# Fitting a nanobody to a histidine kinase's helices

The surface this nanobody covered is mostly helical and rich in acidic side chains, with leucines and valines exposed among them. It belongs to a bacterial protein containing a signal transduction histidine kinase dimerisation/phosphoacceptor domain.

Target: MEVPAMPEDSPETLAHKLARWREARNLILSRFNHDVRAPLTAIVGFAELLGDEELTPEQRVYVQRILEATDKIVAILDEVQKVLHEVEQD

Starting nanobody: QVQLQESGGGLVQAGGSLRLSCAASGRTSSLYAMGWFRQAPGKEREFVAAVRRLSGRTYYADSVKGRFTISRDNAKNTVFLQMNSLKPEDTAVYYCAGATRYGRAPSPGDYDYWGKGTQVTVSS

All structures and outcomes here were computed by a predictive model, and none was measured. Numbering runs sequentially along each chain, and each mutant was compared with the baseline, the best design so far.

## Y59K/R101N/D110W

Binder Y59 hydrogen-bonded to target D52, while R101 and D110 grazed target Q64 and R60, respectively. The mutant underperformed in silico. It could not be placed reliably, perhaps because the tyrosine's bond was gone.

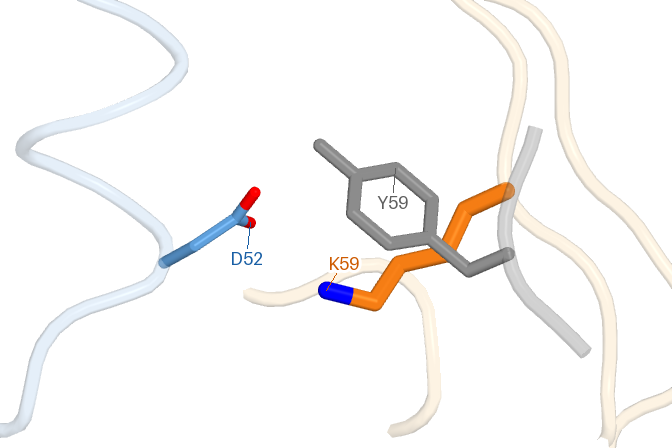
Y59K beside target D52, with the old side chain gray, the new one orange and target residues blue. Throughout, dashed lines are the polar contacts of just the one model drawn; a bond that most other predictions lack is treated as absent in the text.

## L54H/Y102M

L54 rested on target L67, and Y102 against target E48, V63, Q64 and L67. Predicted binding was about the same, so the baseline stayed. H54 shifted to target V44 and E48, while M102 kept the backbone bond to target Q64, suggesting the aromatic ring was dispensable.

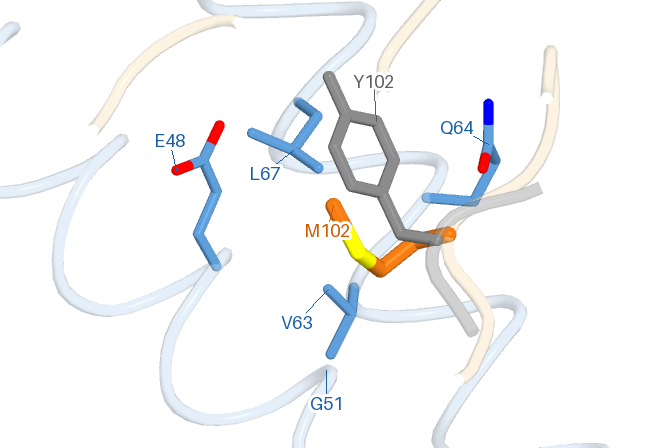
Y102M among target E48, V63, Q64 and L67.

## L54R/R104Y

These replacements removed the leucine on target L67 and the arginine salt-bridged to target E54. The calculation disfavored the pair. No convincing pose emerged, and losing a positive charge beside the acidic loop may have contributed.

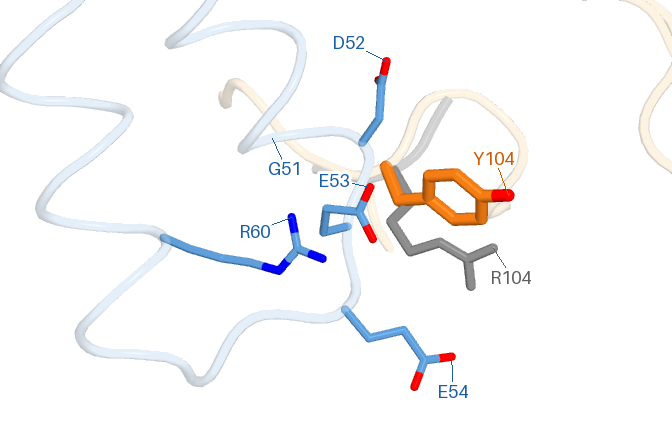
R104Y laid onto the earlier pose, near target D52, E53 and E54.

## R52K/L54R/Y102S

R52 bridged to target D52, while L54 and Y102 both touched target L67. This mutant was predicted to bind more tightly and became the baseline.

K52 kept the bridge and added a hydrogen bond to target E48's backbone. R54 took over target D71 from binder R53, S102 preserved the backbone bond to target Q64, and binder Y32 settled onto target L67. Any of these might have helped.

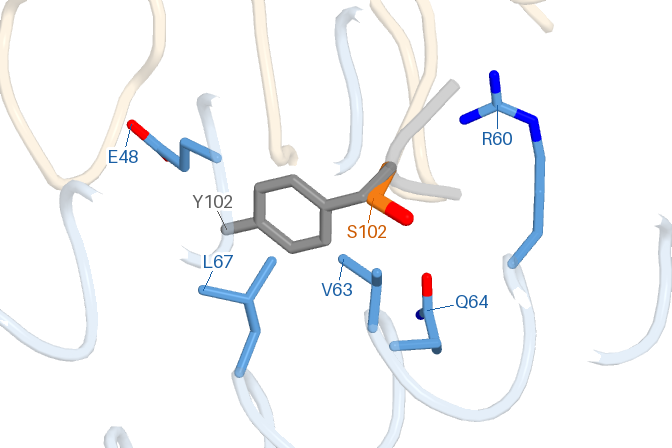
Y102S near target E48, V63, Q64 and L67.

## Y32G/R57K/G103L

Y32 contacted target Q64 and L67, R57 lay on target L49, and G103 skimmed target G51, D52 and R60. The mutant scored far below the baseline, without a dependable pose. Losing the ring or crowding the glycine's space could explain it.

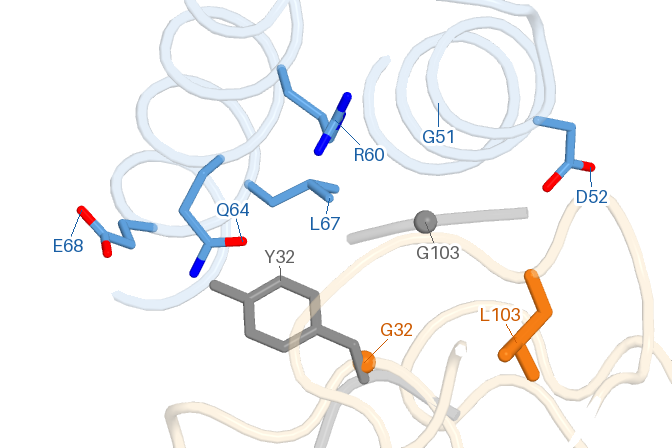
Y32G and G103L with target G51, D52, R60, Q64 and L67.

## Y32Q/R54Y/S55N

Y32 lay against target L67, R54 paired with target D71, and S55 held target E48 through backbone and side chain. Predicted binding was much weaker. The placement was uncertain, possibly because several polar contacts were disturbed together.

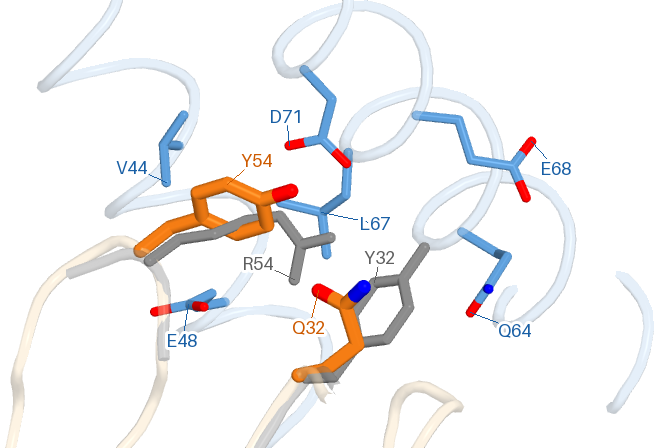
R54Y and Y32Q laid onto the earlier pose, near target V44, Q64, L67 and D71.

## R54L/R101F/P106T

R54 touched target V44 and D71, R101 brushed target Q64, and P106 had no lasting contact. The trio outperformed the baseline in silico and was carried forward.

L54 nestled against target V44, L67 and D71, and F101 against target Q64. Binder R53 reclaimed the bridge to target D71, which also gained a hydrogen bond from binder Y32. Packing probably improved without sacrificing the charge pair.

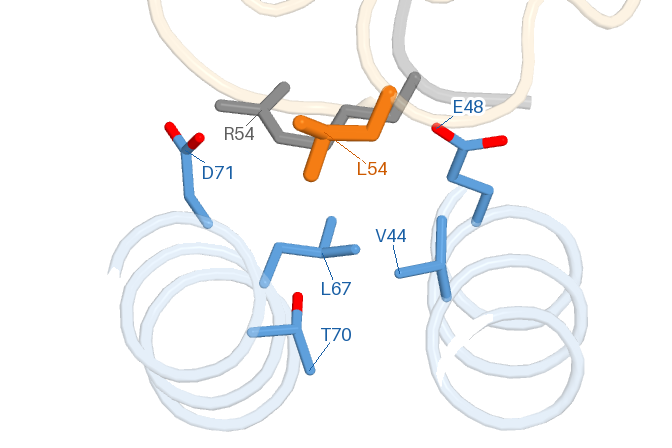
R54L beside target V44, L67 and D71.

## L54D/S55I/S102M

L54 sat against target V44, L67 and D71, while S55 and S102 bonded to target E48 and Q64, respectively. The calculation strongly disfavored this mutant and gave no trustworthy pose. Aspartate may have repelled target D71, and isoleucine lacks serine's hydroxyl.

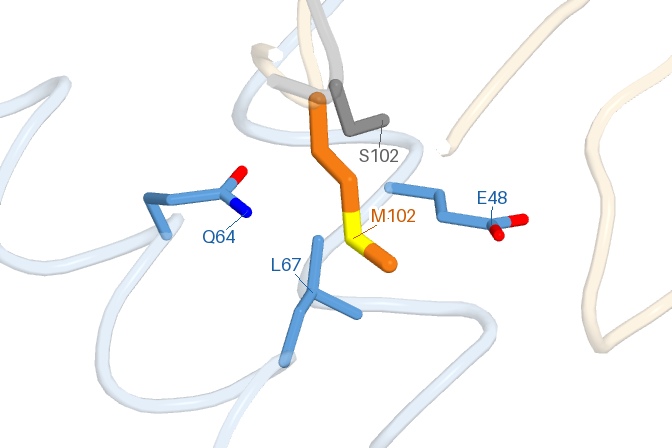
S102M laid onto the earlier pose, near target E48, Q64 and L67.

## R53L/T100S

R53 formed a salt bridge with target D71, and T100 just reached target Q64. The mutant scored level with the baseline and was not kept. L53 made no persistent contact, so that bridge appeared expendable here.

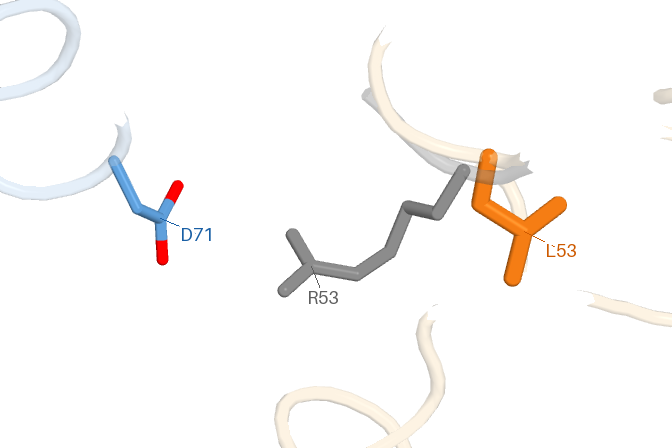
R53L with target D71.

## R57K/F101D/S102G

R57 leaned on target L49, while F101 and S102 engaged target Q64. Binding was predicted to be far worse. D101 gained a bridge to target R60, which apparently could not offset K57's looser packing and the backbone bond lost at G102.

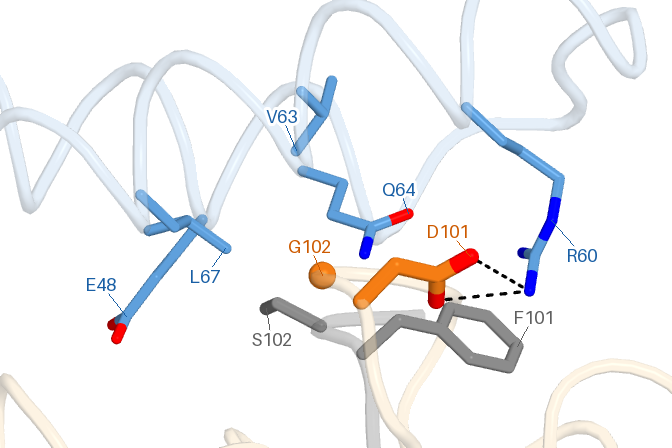
S102G and F101D near target R60, Q64 and L67.

## S102Y/G103S/R104K

S102 bonded to target Q64, G103 lay near target G51, and R104 held target G51 and E54. This mutant underperformed badly in silico, with no reliable placement. The starting design had accommodated Y102, so the other replacements or the changed surroundings may have been responsible.

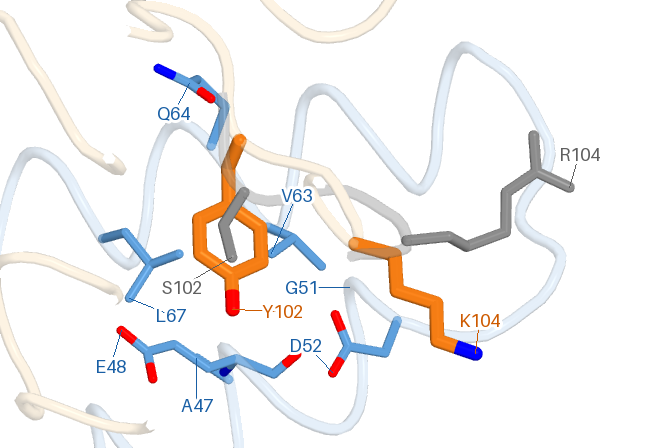
S102Y and R104K with target E48, G51, D52 and Q64.

## S29F/L54R

S29 had no stable partner, whereas L54 covered target V44, L67 and D71. The pair was predicted to bind more weakly. F29 stayed unengaged and R54 bridged to target D71, but binder Y32 lost its hydrogen bond there. Adjacent binder arginines 53 and 54 may have competed for that aspartate.

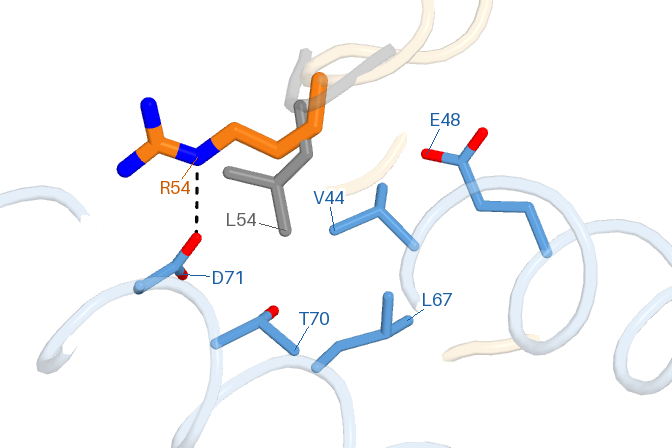
L54R near target V44, L67 and D71.

## R53L/L54R

R53 supplied the bridge to target D71, with L54 packed alongside. Swapping them scored above the baseline, and both replacements were kept.

R54 now made the bridge, binder Y32 gained packing against target Q64, and binder K52 bonded to target E48's backbone. Neither replacement had helped this baseline when paired differently, suggesting that arginine suited position 54 best without another at 53.

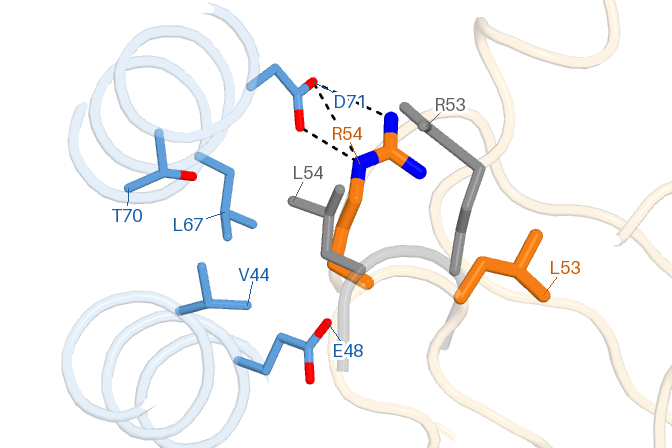
L54R and R53L beside target V44, E48 and D71.

## R54L/F101D/A105V

R54 paired with target D71, F101 lay across target R60 and Q64, and A105 grazed target D52. The mutant fell far below the baseline in silico. L54 packed without a bridge, D101 touched only target Q64, and binder S55 and R104 lost backbone bonds. With leucine also at 53, the loop probably missed its positive charge.

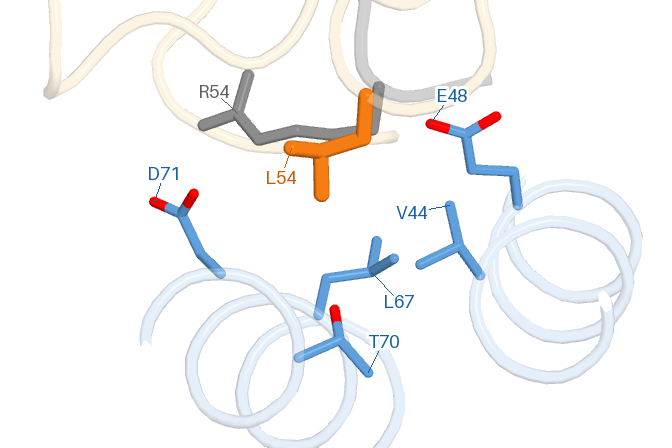
R54L with target V44, L67 and D71.

## R54L/F101G

Again, the arginine on target D71 and the ring on target R60 and Q64 were replaced. Much weaker binding was predicted. L54 packed only against target V44, G101 scarcely reached target Q64, and binder Y32 lost contacts, consistent with a general loosening.

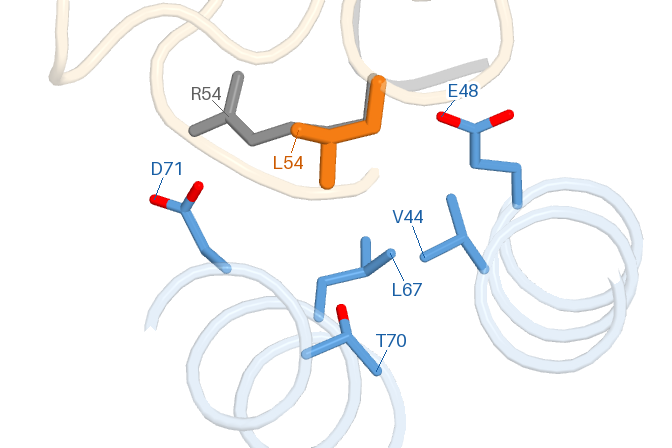
R54L near target V44, E48 and D71.

## S55P/G103H

S55 hydrogen-bonded to target E48, and G103 passed close to target G51, D52 and R60. The pair was heavily disfavored by the calculation, leaving the pose unresolved. Proline cannot donate serine's hydrogen bonds, and histidine may have been too bulky.

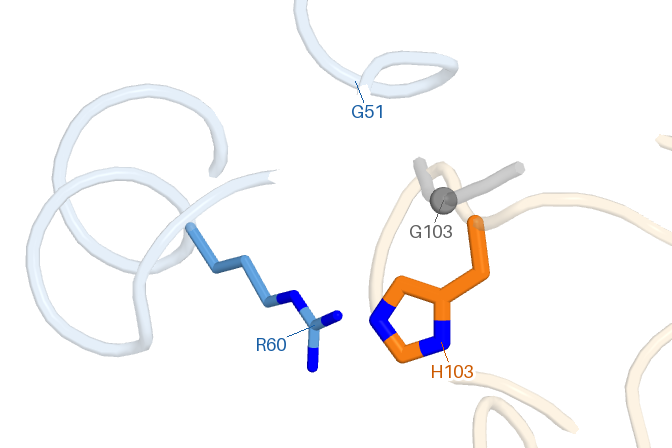
G103H beside target G51 and R60.

## K52R/S102H

K52 held target E48 and D52, while S102's backbone bonded to target R60 and Q64. This mutant was predicted to bind far worse. R52 kept the salt bridge and H102 added packing, but binder positions 52, 55 and 104 lost hydrogen bonds involving backbone atoms. The larger side chains may have unseated the loops.

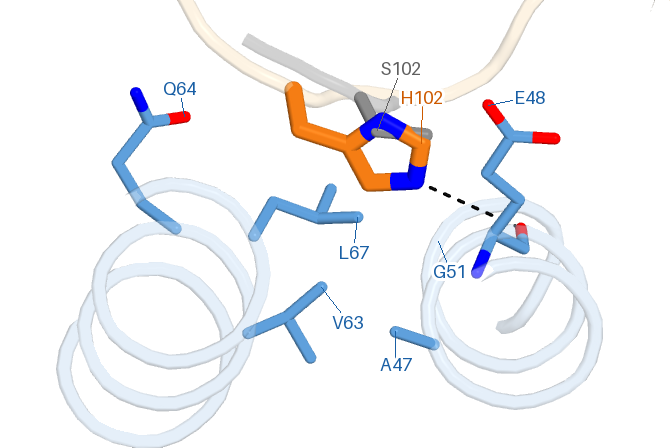
S102H among target E48, V63, Q64 and L67.

## S55G/F101I/G103D

S55's hydroxyl bonded to target E48, F101 covered target R60 and Q64, and G103 brushed target R60. The mutant scored below the baseline. D103 formed a bridge to that arginine, but the missing hydroxyl and I101's reduced packing may have outweighed it.

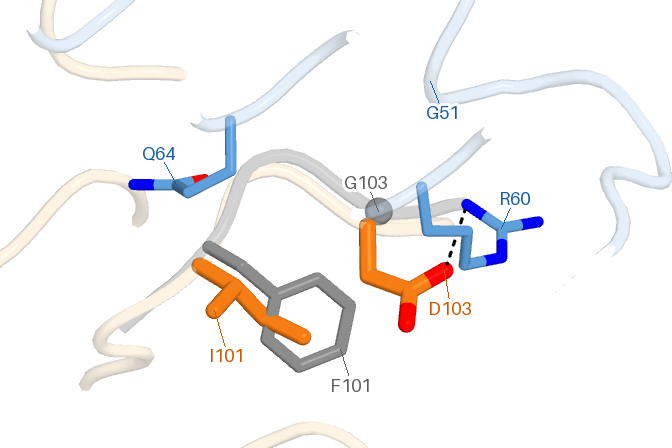
G103D and F101I with target G51, R60 and Q64.

## S102K/D110Y

S102 made backbone bonds to target R60 and Q64, and D110 lightly touched target R60. Computed binding was much worse, and no credible pose was found. Both replacements made the binder more positive near that arginine, which could have caused repulsion.

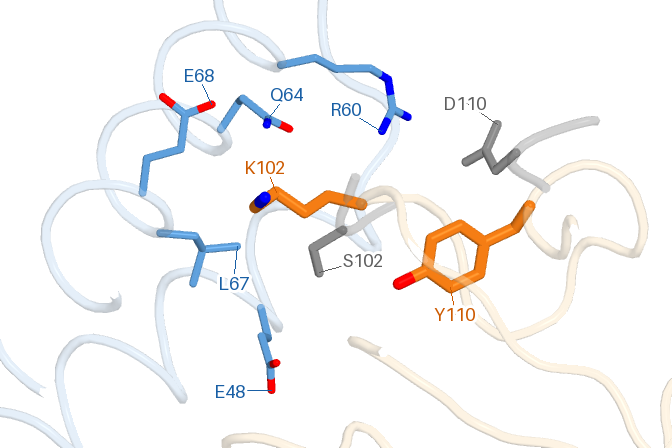
S102K and D110Y near target E48, R60 and Q64.

## The overall best design

The best design came from the R53L/L54R mutant. It carried R52K/R53L/L54R/R101F/Y102S/P106T relative to the start and was predicted to bind far better, with a confidently modelled interface.

Final nanobody: QVQLQESGGGLVQAGGSLRLSCAASGRTSSLYAMGWFRQAPGKEREFVAAVKLRSGRTYYADSVKGRFTISRDNAKNTVFLQMNSLKPEDTAVYYCAGATFSGRATSPGDYDYWGKGTQVTVSS

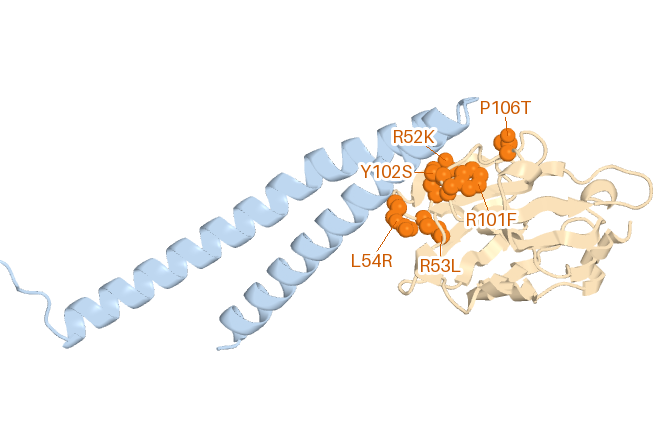
The final complex, with the target pale blue, the binder pale orange and side chains that differ from the start as orange spheres.

## What this target wants

The predictions favored positive side chains facing the target's acids: binder K52 at target D52, R104 at target E54, and R54 at target D71, preferably with leucine at binder position 53. They also favored aromatic rings on the helices, with Y32 at target Q64, L67 and D71, Y59 at target D52, and F101 at target R60 and Q64. Small serines at binder positions 55 and 102 supplied hydrogen bonds to target E48 and Q64, respectively, and R57 covered target L49.

The calculation disfavored every mutant that replaced binder Y32, S55, F101, G103 or R104, or enlarged S102 once it was established. Because replacements came in groups, these individual preferences remain inferences. The predictions favored keeping that network intact over trading parts of it for extra packing or a new salt bridge.